The binder covers a patch on a response regulator transcription factor from Pseudomonadota, where helices and a loop present hydrophobic side chains alongside polar and charged ones.

Target sequence: MCDPSLSPCLIGIVDDERAVRRGLSNLLKSAGYRTECFASGEALLESGPREGIAILILDIKLGGLDGFEVQRRLADSGTCMPVIFVSSYGDEAVRKRAMDAGAFAFRSKPIDVDALLDDIETILEARRSAG

Starting binder, 72 residues: EELVLDLSAEDAEDFAAYASMAYRARVERYGGDYIIVTVEKGGRERRFVVNTRGRHVHPVRYFRRVVREFLR

Here is the predicted structure of the unmutated complex.
Amino acid sequence: MCDPSLSPCLIGIVDDERAVRRGLSNLLKSAGYRTECFASGEALLESGPREGIAILILDIKLGGLDGFEVQRRLADSGTCMPVIFVSSYGDEAVRKRAMDAGAFAFRSKPIDVDALLDDIETILEARRSAG
Amino acid sequence: EELVLDLSAEDAEDFAAYASMAYRARVERYGGDYIIVTVEKGGRERRFVVNTRGRHVHPVRYFRRVVREFLR
Repeated sequence: MCDPSLSPCLIGIVDDERAVRRGLSNLLKSAGYRTECFASGEALLESGPREGIAILILDIKLGGLDGFEVQRRLADSGTCMPVIFVSSYGDEAVRKRAMDAGAFAFRSKPIDVDALLDDIETILEARRSAG
Repeated sequence: EELVLDLSAEDAEDFAAYASMAYRARVERYGGDYIIVTVEKGGRERRFVVNTRGRHVHPVRYFRRVVREFLR
């Protein structure tokens, strides 16, 4: 549960590259968010219900389950939060598949940090309006 | 041309992580006392020589500004 009036929102980060997890976590913390990092899709799925995660930043290319499969398994388990995919795969077909799967956004690596922060703010503004 | 940074070991790793996430970058470690972070932008390579024996005082906002200005 994310209560934007009192505490920072928790953002989940799934990426098998330690530098990317560390860079994203530090960036988001400096912007006022909390973060929880997972080195694999399996690690995220094994941590149980993620009802506290308001937004998931999810790498498509992972060493085990890929990001599309992770998203599918979360949906199957009843876990629903906005997903921003990130990917070294920059082609339009991968982007289209991500958006057709219901992702909020698709971002190529290297990550445009301003665009990512804007995505997060847009998601949180929409939640406040619906709420 | 190169930019020299004096950072703590932890901040140097944070800097390398920032560069790797936000740019096409390569990290090389030399002798355990410094690292070289090479960033590619616009077909040009730029280097940050990061001494890892400095003090811990730098936030991520500083990294964003320093890299952006140096690559300008």

Every structure and binding effect described here is a computational prediction, not a measurement.

On the binder's first helix, M21 nestles among target V20, G23, L24, L27, I111 and V113, and its backbone hydrogen-bonds to that of I111. Binder E10, D14 and A17 gather around target R22. From the second helix, V60 rests on target N26 and L27, while R64 lies against target V113 and forms a salt bridge with D114. Each candidate makes swaps in the baseline, the best binder so far.

Is the candidate with M to F at position 21 predicted to be a weaker or stronger partner for the target?

Result: Far weaker, the prediction says. No reliable bound arrangement emerges. Methionine is slender and flexible, so the rigid phenylalanine ring may not fit the hollow it fills around target L24, L27 and I111.

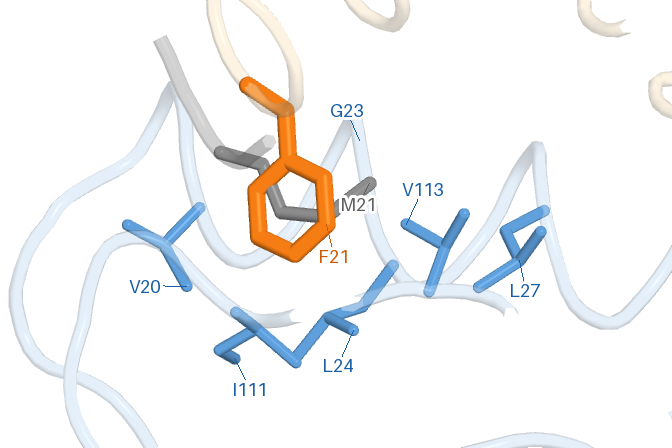
M to F at position 21 (old side chain gray, new orange), with target V20, G23, L24, L27, I111 and V113 in blue. Here and below, any dashes link polar atoms that lie close in one sampled model; only those that persist from model to model count as bonds in the text.

True or false: E to L at position 13, D to S at 14 and R to K at 61 would boost predicted affinity.

Result: False; predicted affinity plunges, and the binder's placement becomes uncertain. Serine cannot reproduce the salt bridge to target R22 made by D14, which also hydrogen-bonds to target N26. E13 only grazes R22 and R61 has no lasting contact, making position 14 the likeliest cause, though it is not isolated.

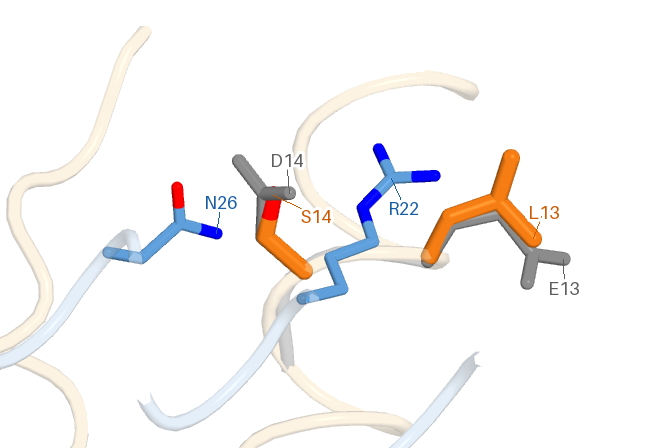
D to S at position 14 and E to L at 13, overlaid on the baseline pose beside target R22 and N26.

Might the candidate with E to D at position 10 be expected to bind more poorly?

Result: No; similar binding is expected, and the baseline stays. Either acid makes a backbone hydrogen bond with target R22, suggesting that the shorter side chain costs little.

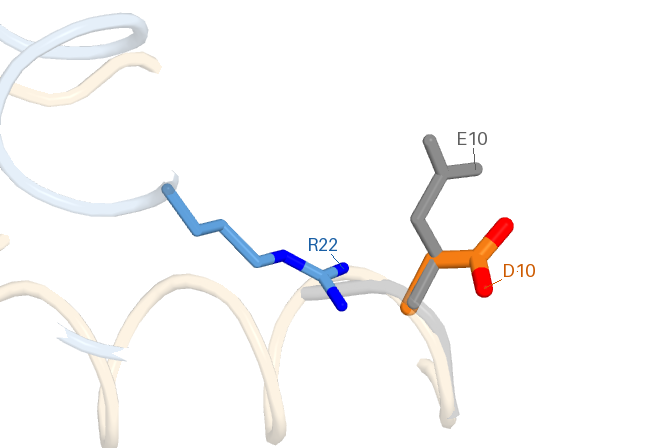
E to D at position 10, beside target R22.

Does V to A at position 67 make a weaker or stronger predicted partner?

Result: Stronger, as modelled, and A67 joins the baseline. Neither residue at this second-helix position steadily touches the target, but binder V60 gains contact with target S30. The helix may settle differently, although the previous candidate gains that same contact without benefit.

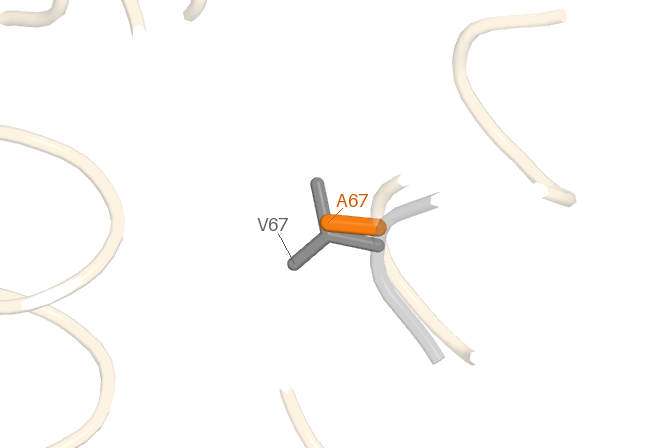
V to A at position 67, with no target residue nearby.

True or false: R to S at position 26 would raise computed affinity.

Result: False; computed affinity goes down. On the binder's second strand, neither arginine nor serine keeps hold of the target, so the contacts do not explain the loss.

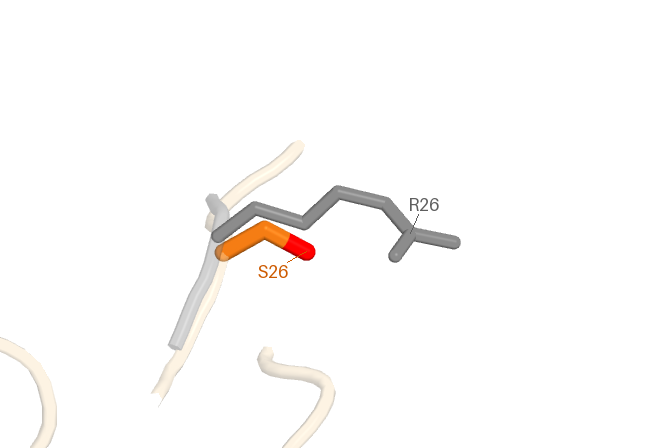
R to S at position 26, with no target residue nearby.

Might Y to M at position 23 be expected to weaken binding?

Result: Yes, poorer binding is expected. Both residues merely brush target P110 from the second strand. With that contact unchanged, one possibility is that the tyrosine ring supports the binder's own fold.

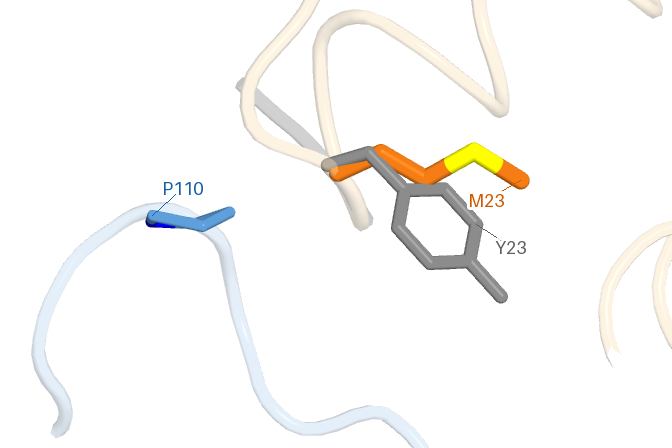
Y to M at position 23, near target P110.

Is the candidate with A to I at position 22 modelled as a weaker or stronger partner?

Result: Much weaker in the model, with no convincing docking. A22, on the first helix, lightly touches target P110, I111 and V113. A bulky, branched side chain may crowd this spot and displace neighboring M21.

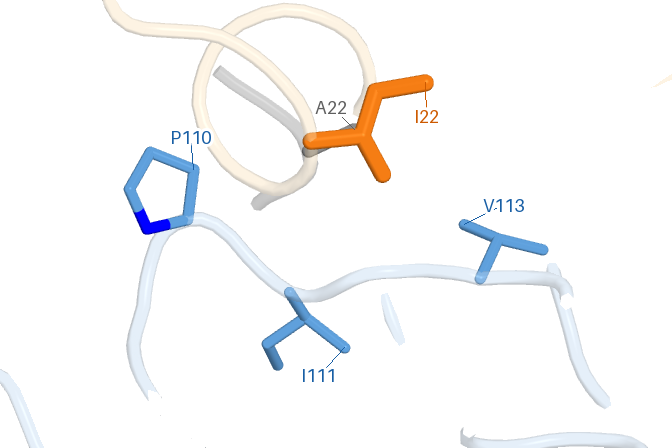
A to I at position 22, with target P110, I111 and V113.

True or false: A to M at position 17, M to Y at 21 and R to Y at 24 would improve predicted affinity.

Result: False; predicted affinity falls steeply, and no dependable complex emerges. In the baseline, A17 sits against target A19 and R22, M21 fills the hollow, and R24 skims target P110. Another ring at 21 is suspect, given the phenylalanine result, but the other swaps may contribute.

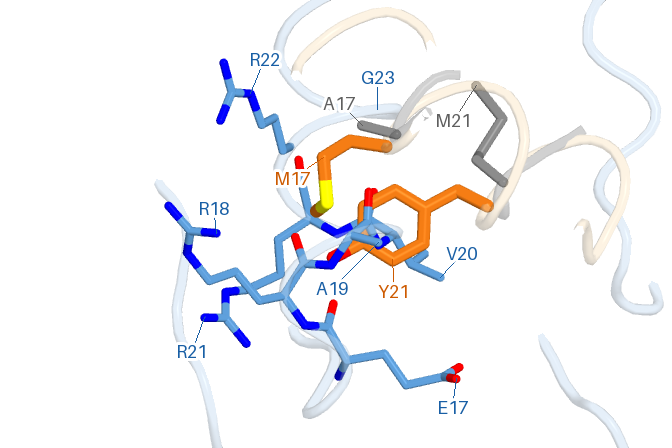
M to Y at position 21 and A to M at 17, overlaid on the baseline pose near target A19, V20, R22 and G23.

Might A to D at position 17, S to L at 20 and R to D at 24 be expected to give poorer binding?

Result: No; better binding is predicted, and all three enter the baseline. D17 keeps alanine's packing against target A19 and R22 and adds salt bridges to R18 and R22. L20 rests on target A19, which serine only grazes, while D24 still just skims P110. Matched charges and added hydrophobic contact plausibly outweigh two losses, the hydrogen bond from D14 to target N26 and the contact of V60 with target S30. No single swap can take the credit.

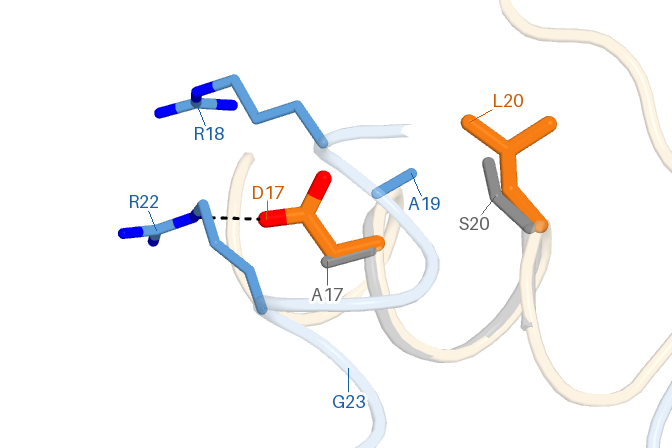
A to D at position 17 and S to L at 20, with target R18, A19, R22 and G23.

Do Y to Q at position 18, L to N at 20 and V to I at 60 make a weaker or stronger predicted partner?

Result: Far weaker, by prediction, with no trustworthy placement. Polar amides replace Y18, which brushes target G23 and V113, and L20, which covers target A19. Isoleucine adds bulk where V60 meets target N26 and L27. Lost hydrophobic surface or crowding could be responsible.

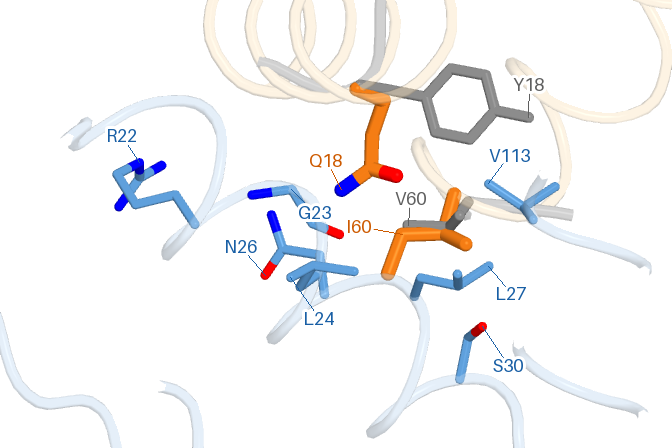
V to I at position 60 and Y to Q at 18, overlaid on the baseline pose near target G23, N26, L27 and V113.

True or false: D to W at position 17, M to H at 21 and D to Y at 24 would boost modelled affinity.

Result: False; modelled affinity drops sharply, and the binder's position is unresolved. Tryptophan cannot form the salt bridges of D17 with the target arginines, and histidine brings a polar ring to the hydrophobic seat of M21. Both seem likelier causes than the swap at peripheral position 24.

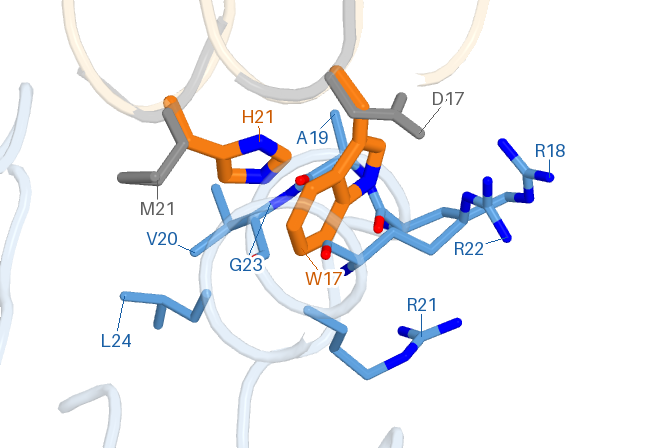
M to H at position 21 and D to W at 17, overlaid on the baseline pose near target R18, V20, R22 and L24.

Might Y to D at position 18, M to I at 21 and R to K at 64 be expected to impair binding?

Result: Yes, much poorer binding is expected, and no clear docking emerges. Isoleucine is hydrophobic but branches near the backbone, so it may not reach where methionine does. Aspartate brings charge near target G23 and V113, and lysine may not reproduce the hold of R64 on target V113 and D114. These effects cannot be separated.

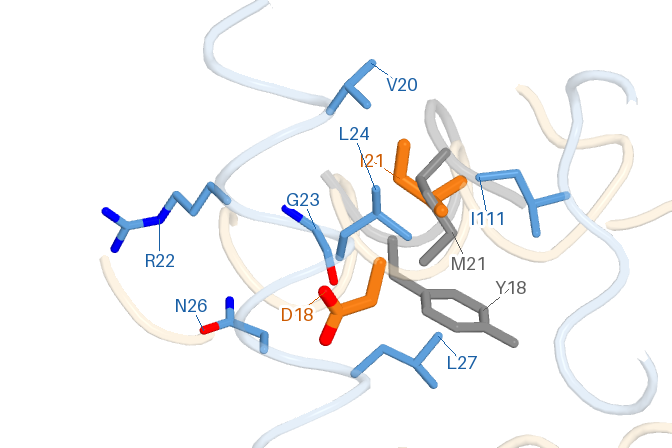
M to I at position 21 and Y to D at 18, with target V20, G23, L24, L27 and I111.

Is the candidate with D to H at position 14, V to I at 60 and R to N at 64 computed to be a weaker or stronger partner?

Result: Far weaker, as computed. H14 only brushes target R22 and N26, and N64 has no lasting contact, so the salt bridges from both positions vanish. I60 meets target L27 and S30 instead of N26 and L27. The missing charge pairs are a likely explanation.

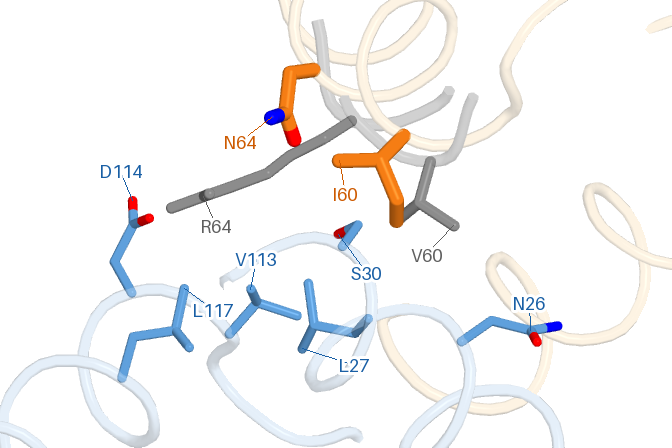
V to I at position 60 and R to N at 64, with target N26, L27, S30, V113 and D114.

True or false: Y to L at position 23 would increase predicted affinity.

Result: False; predicted affinity declines, even though binder D24 now leans on target P110. Leucine, like tyrosine, hardly reaches that proline. Methionine also falls short here, suggesting that hydrophobicity alone cannot replace whatever tyrosine supplies.

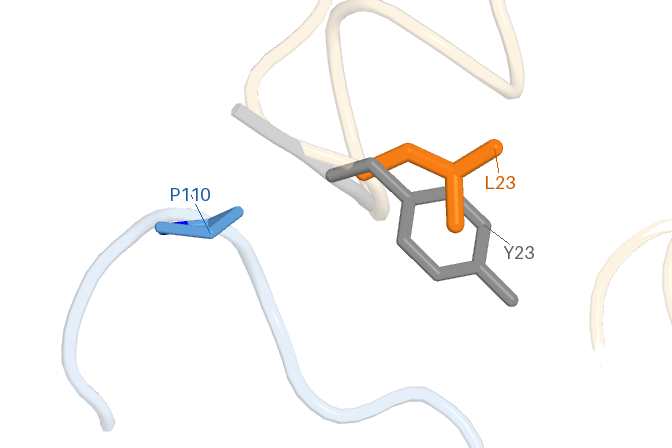
Y to L at position 23, near target P110.

Might E to Q at position 1, S to T at 8 and V to R at 57 be expected to reduce binding?

Result: No; better binding is expected, and all three pass into the baseline. These loop positions make no steady target contact before or after, though V60 regains target S30. The binder's net charge shifts in the positive direction, but the reason for the gain is unclear.

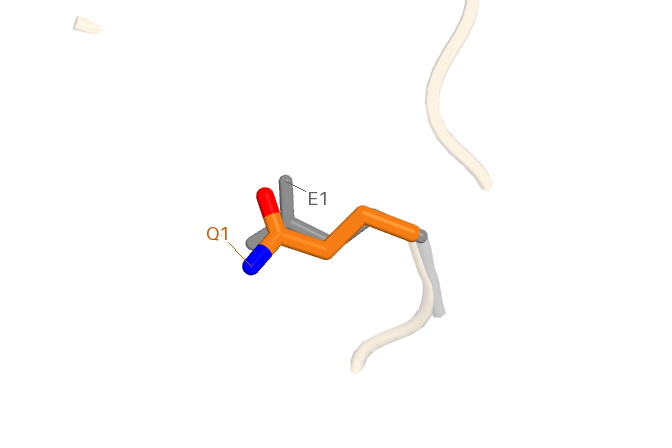
E to Q at position 1, with no target residue nearby.

Do N to F at position 51, T to K at 52 and P to S at 59 make a weaker or stronger predicted partner?

Result: Apparently neither, in the prediction, so the baseline stands. Old and new residues at these strand and loop positions stay off the interface. Binder R29 approaches the like-charged target R18 and V60 loses target S30, without evident net cost.

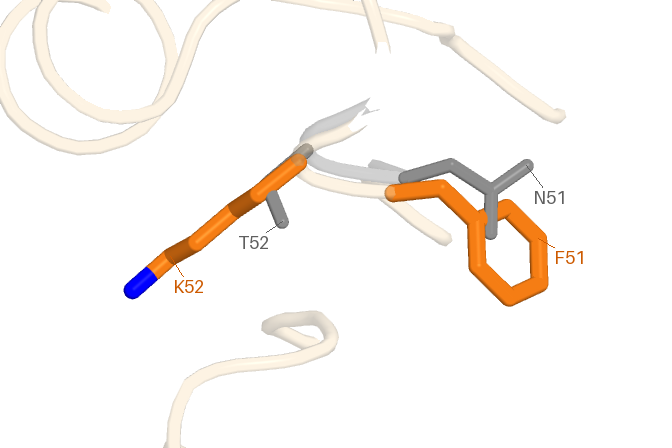
N to F at position 51 and T to K at 52, with no target residue nearby.

True or false: G to N at position 42 would lift computed affinity.

Result: False; computed affinity stays about level, and G42 remains. Neither residue engages the target, and the loop seems to tolerate the added side chain.

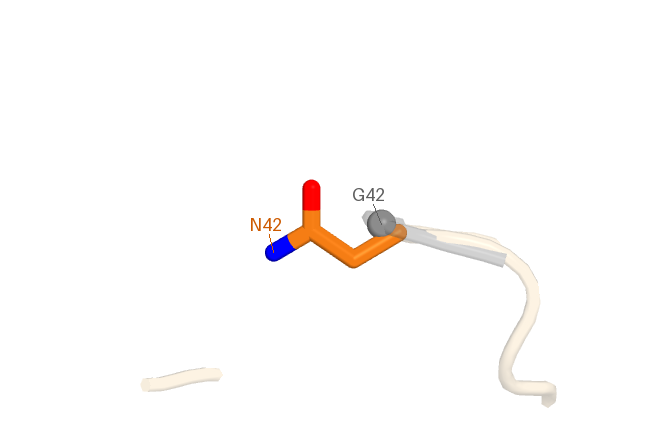
G to N at position 42, with no target residue nearby.

The best design overall carries Q1, T8, D17, L20, D24, R57 and A67. It is predicted to bind far better than the starting binder, with a confidently modelled interface.

Final sequence: QELVLDLTAEDAEDFADYALMAYDARVERYGGDYIIVTVEKGGRERRFVVNTRGRHRHPVRYFRRVAREFLR

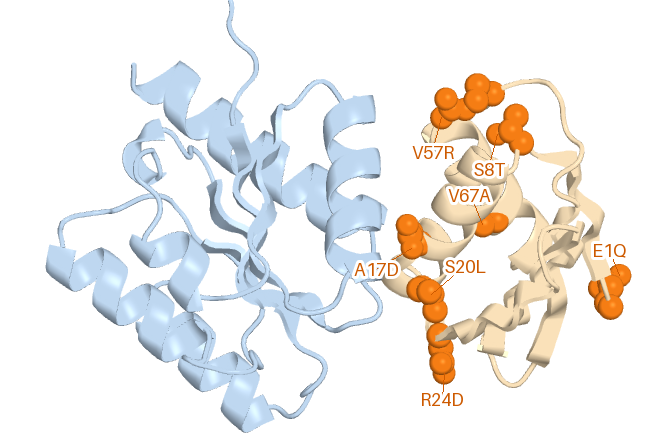
The final complex, with the target pale blue, the binder pale orange and side chains that differ from the start as orange spheres.

What, then, does this target want? The predictions favor a flexible methionine at binder position 21, in the hollow lined by target V20, G23, L24, L27, I111 and V113, with a small alanine beside it at 22. They favor acids at binder positions 14 and 17 facing target R22, and arginines at 64 and 68, both paired with target D114 in the final model. Hydrophobic side chains complete the interface, with L20 on target A19 and V60 on target N26, L27 and S30. Tyrosine at 23 and alanine at 67 are also preferred, for reasons the contacts leave open.

The predictions argue against a ring at binder position 21, bulk at 22 and serine at 26. Less directly, since these swaps come only in combinations, they also discourage branching at 21, enlarging V60, putting small polar side chains in place of Y18 or L20, and giving up the salt bridges to target R22 and D114.